# Nanobody mutations at the surface of a CRISPR-associated endoribonuclease

The surface covered by the nanobody combined a helix, bearing polar, basic and aromatic side chains, with neighbouring loops of the target, a CRISPR-associated endoribonuclease from Bacteroidota. All structures and outcomes here came from computational prediction, and real binding may differ.

Target sequence: MRFKLILIIDRNTKGDRIPLNYQYAASSLIYRILSNSGSEFSSWLHENGFQDDQRRFKLFTFSRLFMPRYSIEGPYLKILSNTVEWYISFLPDRSTQEFVQGLFREQSFELGDRRANIRFRVQSVEMLPSPVFTETMVFETLSPACIVRQEDDGSEKYISPDHPDATDIVRLNLLNKYRAFYGHDFPEERFPFYLRALTKPRSSLIAIKEGTPQESKIRGFMCRFELTAPLELVKIMYETGLGSKNSQGFGMSEDATNR

Starting nanobody: QVQLVESGGGVVQAGGSLRLSCAASGSKLGGFAMAWYRQAPGNVRRLVAAINVIFGLINYEDSVRGRFTISRDNAENTVSLQMNSLKPEDTAIYYCNVYTVSDDFQYTDESWGQGTQVTVSS

Folding the sequences together gives this model.
Amino acid sequence: MRFKLILIIDRNTKGDRIPLNYQYAASSLIYRILSNSGSEFSSWLHENGFQDDQRRFKLFTFSRLFMPRYSIEGPYLKILSNTVEWYISFLPDRSTQEFVQGLFREQSFELGDRRANIRFRVQSVEMLPSPVFTETMVFETLSPACIVRQEDDGSEKYISPDHPDATDIVRLNLLNKYRAFYGHDFPEERFPFYLRALTKPRSSLIAIKEGTPQESKIRGFMCRFELTAPLELVKIMYETGLGSKNSQGFGMSEDATNR
Amino acid sequence: QVQLVESGGGVVQAGGSLRLSCAASGSKLGGFAMAWYRQAPGNVRRLVAAINVIFGLINYEDSVRGRFTISRDNAENTVSLQMNSLKPEDTAIYYCNVYTVSDDFQYTDESWGQGTQVTVSS
Repeated sequence: MRFKLILIIDRNTKGDRIPLNYQYAASSLIYRILSNSGSEFSSWLHENGFQDDQRRFKLFTFSRLFMPRYSIEGPYLKILSNTVEWYISFLPDRSTQEFVQGLFREQSFELGDRRANIRFRVQSVEMLPSPVFTETMVFETLSPACIVRQEDDGSEKYISPDHPDATDIVRLNLLNKYRAFYGHDFPEERFPFYLRALTKPRSSLIAIKEGTPQESKIRGFMCRFELTAPLELVKIMYETGLGSKNSQGFGMSEDATNR
Repeated sequence: QVQLVESGGGVVQAGGSLRLSCAASGSKLGGFAMAWYRQAPGNVRRLVAAINVIFGLINYEDSVRGRFTISRDNAENTVSLQMNSLKPEDTAIYYCNVYTVSDDFQYTDESWGQGTQVTVSS
């Protein structure tokens, strides 16, 4: 299920700038809202064994922030409009959609760091209708896609959606998401599966814990792409994102088949 | 590595009940997908019941729905299958399975038990 949030900037409380590299702060915010949401969701997490680390819930993703007017001032994003659009997508069934929508309704929060932050208020939360899924669809990324190749020495490489290895890595990722969600293997062993970049992928370097000793950098890619896969795997990609690290804001994609 | 030992199998008359238990060692089961499978003579191993890691969704094979109940106990580090109204066609070796995935969904860790025999006589 996918939500569109309309955020209003509260200019009376904080500034009008955030770090350009706001993605990690946005991930932390979502987990904070989920953990502080009152007894229902926190009780559900506890009953299902997430009591030690609520960040083990991983089957969601989110977009970049969208606004009509902004400027870039060195490492900062200055928001010139009064509203911001933000998209969040979860793989839970329909029984949780009203609960999740309620968690974000009427929230007020800060996003940014100690040097530059903005207080937002959630004006509205709209549940978006799903597209008509087909086994071959065109998508456009709403946040950078992170496709991780494990190397023999245990290191990670971030590869482009147009890399020869990308299809097999994404296939395995979606099969593992399927099993994580349903509790059993995908029932078909052989099926058509193909990932094709339709635009030249543009890389973005996303800093995690920027400015600290624990800083790390993750490479993601923005592109338009075609996915051929069984319907359930297309749906999982749509709801959780393309590739890896989705709960940190990577790989959210929208249907672009008719554009 | 998670190691699994099934117990609670045996011989029971039709209409009877059994409770299978799967004890885990080497790791806690919290956050794992857990399942029971069964294999009848001359057949492939088939899913009976599963608990996923997300929202605790439970799936049952149609023939056992309403008769079998899968549950987990994180404090005892066990997964159980309560089997009621047993039928001769429930006769099989029952296997415990646990499964998890890495944060990036690129790696899986899976363990199987050795199996426990369930025999339902008419």

Residues are numbered sequentially along each chain, without an antibody numbering scheme. Every mutation was made in the nanobody.

## Design 1: T108V

T108V ranked level with the starting design, which remained the running best. Thr108, in CDR3, had only grazed target Asn176, so its hydroxyl probably contributed little. The valine variant could not be placed reliably on the target.

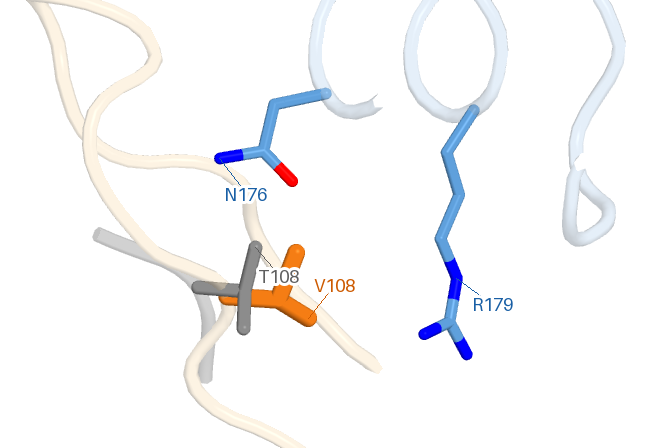
T108V is shown with target Asn176 and Arg179, with the old side chain gray, the new one orange and target residues blue. Dashes in these pictures mark polar contacts in a single prediction; the description keeps to bonds found in a majority of the models.

## Design 2: G56L, D103E, D104M

G56L, D103E and D104M together were predicted to impair binding and were dropped. In CDR2, the Gly56 backbone had hydrogen-bonded to target Asn48. In CDR3, Asp103 had formed a salt bridge with target Lys58, while Asp104 bonded to target Gln150 but lay near the like-charged Glu156. The variant's binding mode was uncertain, and no single mutation could be blamed.

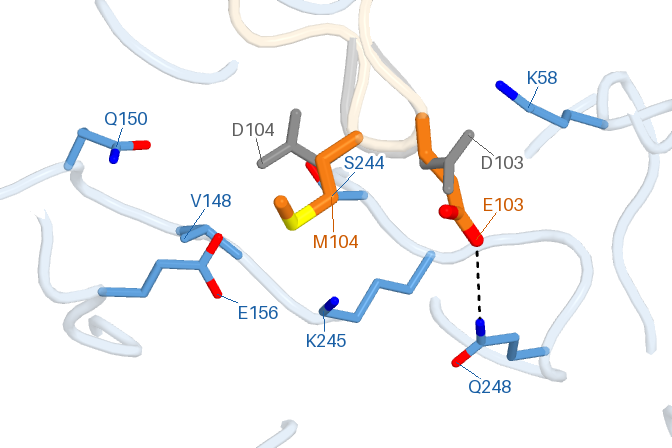
D103E and D104M are shown with target residues including Lys58, Gln150 and Glu156.

## Design 3: D103Q

D103Q ranked lower than the running best and was discarded. Neutral glutamine cannot reproduce the salt bridge to target Lys58, a plausible cause, although no dependable model of the complex was available to confirm it.

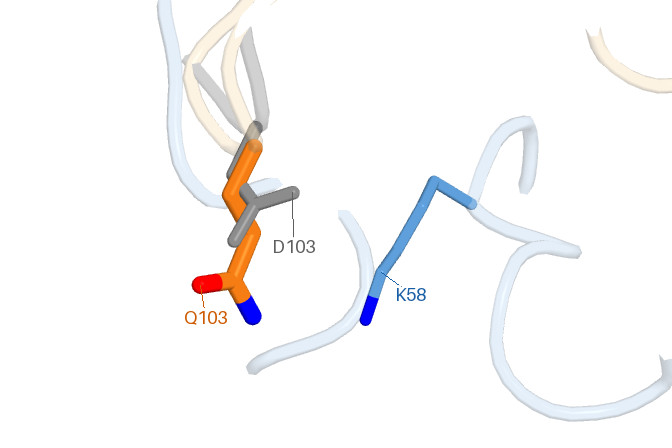
D103Q is shown with target Lys58.

## Design 4: Y99W

Y99W was expected to make a much stronger binder and became the running best. In CDR3, Tyr99 had rested against target Arg179, whereas tryptophan also reached Asn176 and Ala180. The larger ring probably covered this face of the helix more fully. Nanobody Phe105 and Gln106 gained contact with target Ala180 and Val148, respectively, while Phe55 lost touch with target Thr96.

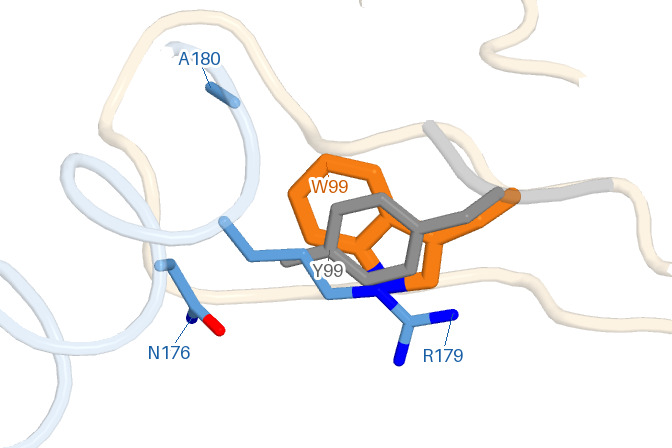
Y99W is shown with target Asn176, Arg179 and Ala180.

## Design 5: F55T, F105I, E110G

The combination of F55T, F105I and E110G was far inferior by the score and was dropped. Phe55 in CDR2 had lain against target Trp44 and Phe57. In CDR3, Phe105 had spanned the target's Lys58–Leu59 loop and helix, and Glu110 had paired with target Arg179. Losing either ring or the charge could have mattered, but the variant's placement was unresolved.

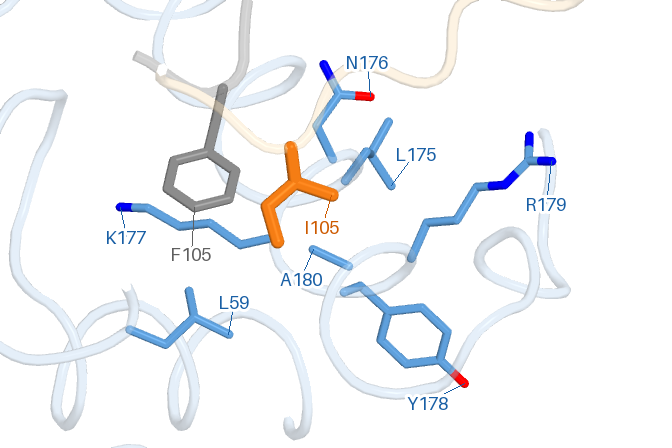
F105I, laid onto the earlier design's pose, is shown with target Leu59 and Leu175–Ala180.

## Design 6: V101T

V101T was predicted to impair binding severely and was not kept. Val101, in CDR3, had packed against target Asn176. Threonine is similar in shape but replaces a methyl group with a hydroxyl, which may be costly to bury. Without a reliable model of the variant complex, that explanation remained tentative.

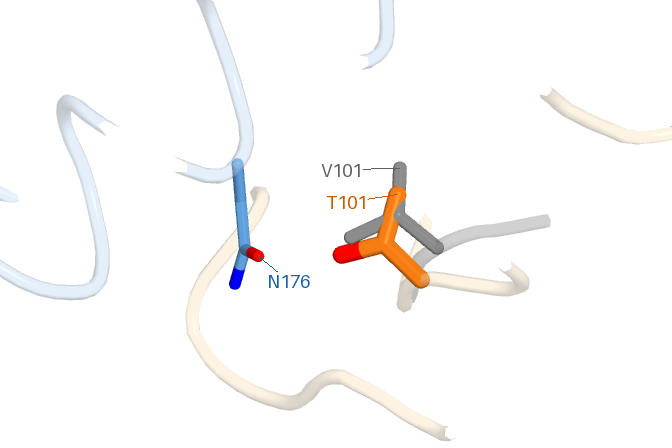
V101T is shown with target Asn176.

## Design 7: I54T, F105G, Y107G

With I54T, F105G and Y107G, the design ranked far lower and was discarded. The nanobody shifted, and CDR2 residue 54 moved from target Phe57 to Lys58 and Leu59, bonding to the Leu59 backbone. Gly105 kept the backbone hydrogen bond to target Asn176 but none of the ring's packing, and Gly107 lost the tyrosine's contact with target Gln150. Nanobody Phe55 also left target Phe57. The combined loss of packing probably outweighed the new bond.

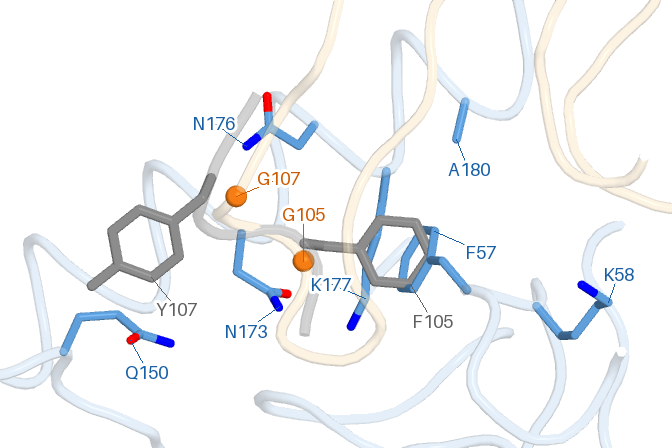
F105G and Y107G are shown with target residues including Lys58, Gln150, Asn176 and Ala180.

## Design 8: F55Y

F55Y was predicted to improve binding and joined Y99W in the running best. Phenylalanine had contacted target Trp44 and Phe57. Tyrosine left Trp44, packed against Phe57, Leu59, Pro92 and Phe181, and hydrogen-bonded to the backbone of Lys58 and Leu59. Its hydroxyl apparently anchored the ring in a hydrophobic site edged by polar backbone groups.

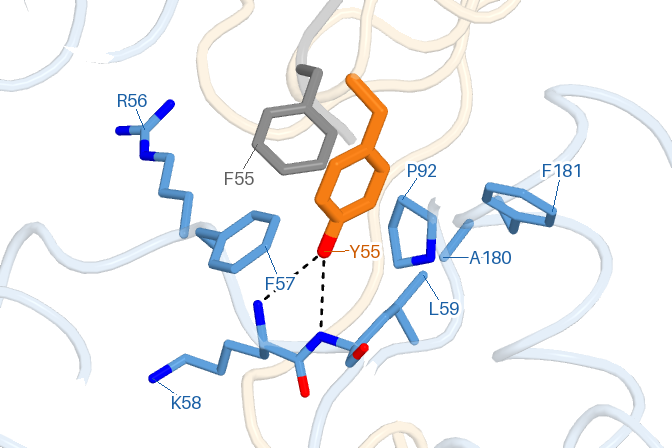
F55Y is shown with target Arg56–Leu59, Pro92, Ala180 and Phe181.

## Design 9: L57I

L57I left the ranking essentially unchanged and was not adopted. In CDR2, leucine had touched target Phe181 and Tyr182, while isoleucine retained only Phe181. Either aliphatic shape seemed adequate beside these rings.

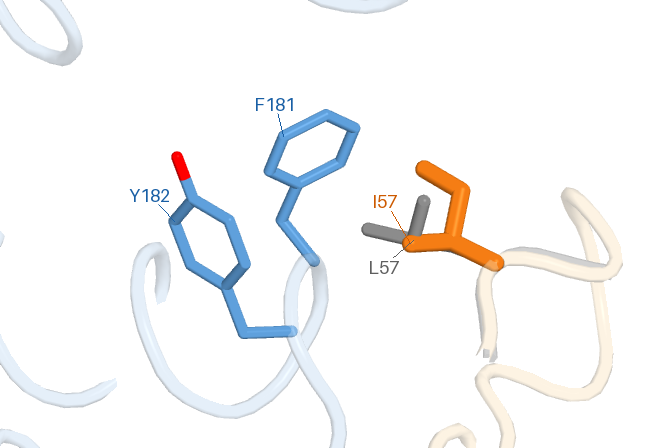
L57I is shown with target Phe181 and Tyr182.

## Design 10: A35S, N52K, D104L

A much weaker binder was expected from A35S, N52K and D104L, which were dropped. In CDR1, Ser35 lost alanine's marginal contact with target Gly183. In CDR2, Asn52 had bonded to the backbone of target Ala180 and Phe181, but the longer lysine merely brushed Gly49 and Gln51. Leu104 removed the like charge near target Glu156 and packed against Val148, Gln150, Ser244 and Lys245. Lost anchoring at the helix end may have dominated, since contacts with target Phe181 and His184 also disappeared elsewhere.

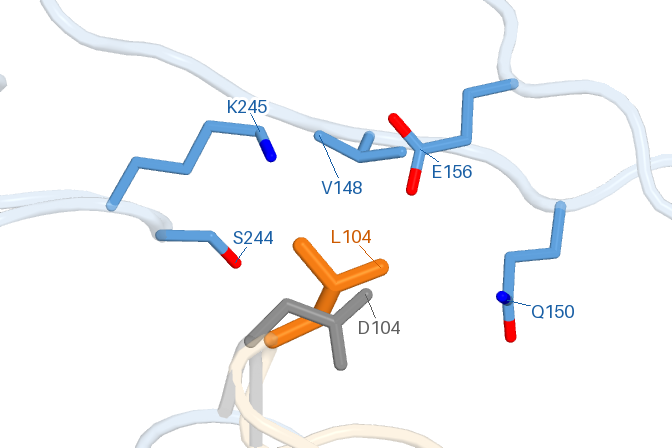
D104L is shown with target Val148, Gln150, Glu156, Ser244 and Lys245.

## Design 11: Y55R

Y55R ranked far below the running best and was discarded. Arginine abandoned target Phe57, Leu59 and Pro92, lying instead against Gly49, Phe50 and Phe181 and bonding to other backbone groups. Nanobody Ala50 lost target Gly183 and His184, although Asp104 gained a salt bridge to target Lys245. A flexible, charged side chain seemed poorly suited to the tyrosine's hydrophobic site.

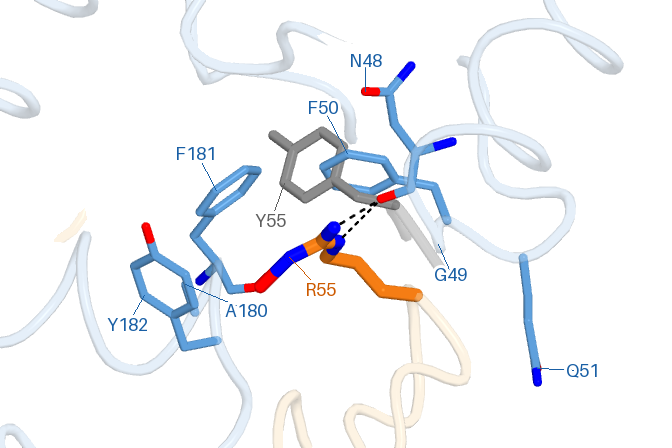
Y55R is shown with target Asn48–Gln51 and Ala180–Tyr182.

## Design 12: N52S, L57I, T108S

N52S, L57I and T108S together were superior by the score, and all entered the running best. The smaller Ser52 preserved the backbone bonds to target Ala180 and Phe181 but no longer packed against Phe181. Ile57 contacted target Phe181 and Tyr182 as leucine had, and Ser108 still only skimmed Asn176. Nanobody Phe32 and Ile54 gained target Arg56 and Trp44, respectively, and the Asp103 salt bridge to target Lys58 reappeared. L57I alone had been neutral, so a serine or the combination may have let the loops settle better.

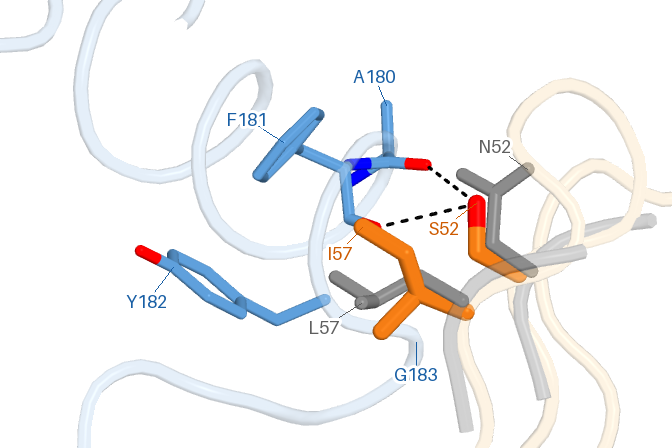
N52S and L57I are shown with target Ala180–Gly183.

## Design 13: A50S, Y55W, D104I

A50S, Y55W and D104I gave a design expected to be a weaker binder, and were not retained. In CDR2, Ser50 kept target Gly183 but lost His184. Trp55 exchanged target Phe57, Leu59 and Phe181 for Phe41, Phe90 and Pro92, bonding to the backbone of Arg56 and Lys58. Ile104 added contact with target Val148. The nanobody shifted, and CDR1 lost contacts with target Arg56 and Gly183. The bulkier ring may have displaced it, but was not tested alone.

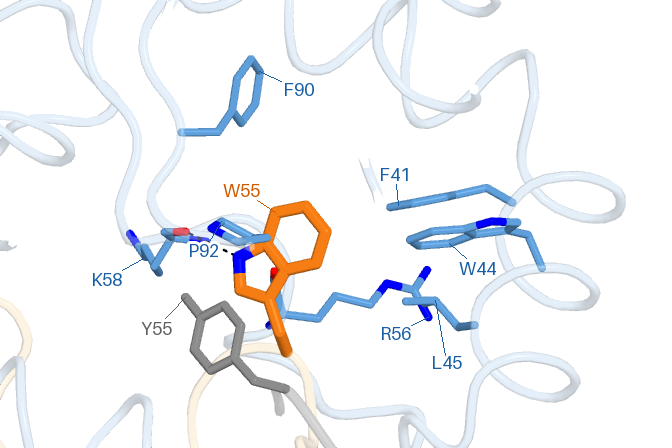
Y55W is shown with target residues including Phe41, Arg56, Lys58, Phe90 and Pro92.

## Design 14: V53I, F105S, Y107N

V53I, F105S and Y107N ranked lower and were dropped. CDR2 residue 53 stayed peripheral, near target Asn48. Ser105 retained the backbone bond to target Asn176 but lost the ring's packing, while Asn107 touched target Gln150 without the tyrosine's hydrogen bond. Nanobody Gly30 and Ile54 lost target Arg56 and Trp44, respectively. Reduced aromatic coverage was a plausible cause.

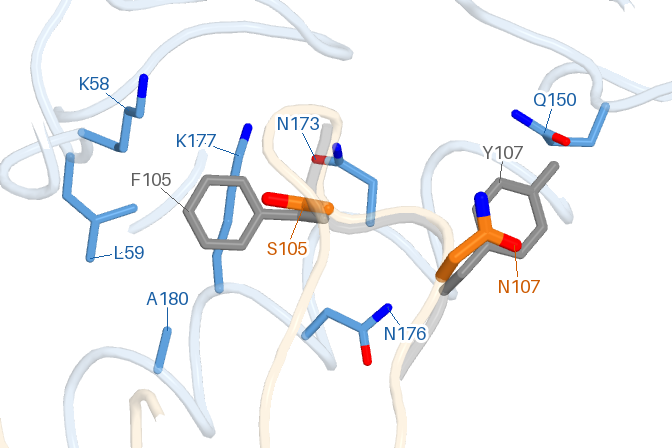
F105S and Y107N are shown with target residues including Lys58, Leu59, Gln150 and Asn176.

## Design 15: Y55F

The reversion Y55F was predicted to impair binding greatly and was discarded. Phenylalanine still packed against target Phe57, Leu59 and Phe181 but lost the hydrogen bond to the Leu59 backbone. CDR2 formed new backbone pairings with target Gly49–Gln51, while contacts with target Trp44, Arg56 and Gly183 were lost. As in design 8, the hydroxyl appeared to position the loop.

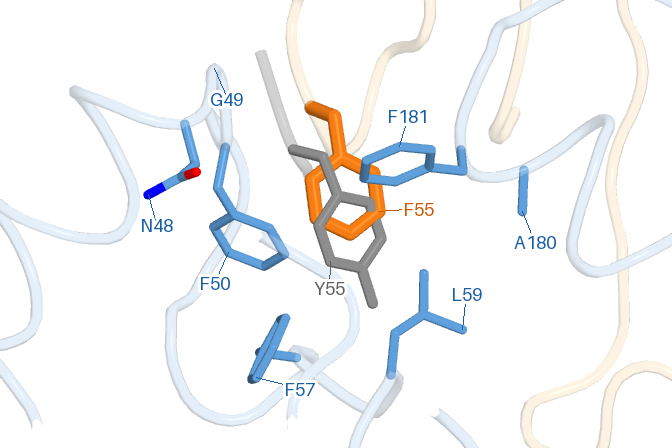
Y55F is shown with target residues including Phe50, Phe57, Leu59 and Phe181.

## The final design and what the predictions favored

Design 12 was best overall, carrying N52S, F55Y, L57I, Y99W and T108S. It ranked far above the start, and its interface was predicted with confidence.

Final nanobody: QVQLVESGGGVVQAGGSLRLSCAASGSKLGGFAMAWYRQAPGNVRRLVAAISVIYGIINYEDSVRGRFTISRDNAENTVSLQMNSLKPEDTAIYYCNVWTVSDDFQYSDESWGQGTQVTVSS

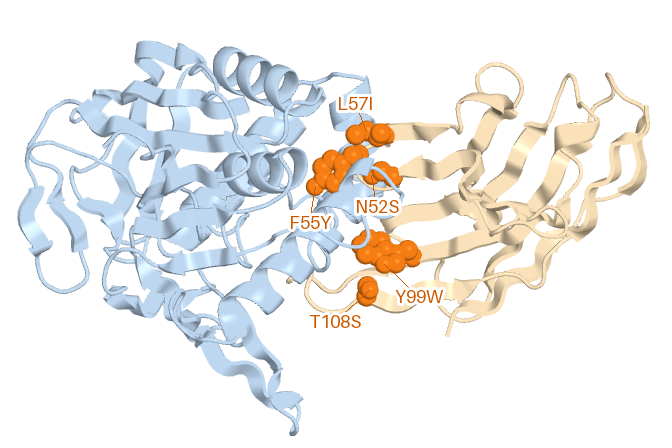
The final complex is shown with the target pale blue, the nanobody pale orange and side chains differing from the start as orange spheres.

The predictions favored aromatic coverage of the target's helix and adjacent loop. Single mutations supported tryptophan at nanobody position 99, over target Asn176, Arg179 and Ala180, and tyrosine at 55, combining hydrophobic packing with a bond to the target Leu59 backbone. They also supported valine at 101 and aspartate at 103, facing target Asn176 and Lys58, respectively.

Evidence from combined mutations was less direct. It favored keeping Phe105 and Tyr107, a short hydrogen-bonding side chain at 52 and Glu110 opposite target Arg179. Position 57 accepted leucine or isoleucine, and 108 tolerated small side chains.

The predictions argued against arginine or phenylalanine at 55, threonine at 101 and glutamine at 103. Every design that replaced Phe105 or made position 104 hydrophobic also ranked lower, though always alongside other mutations.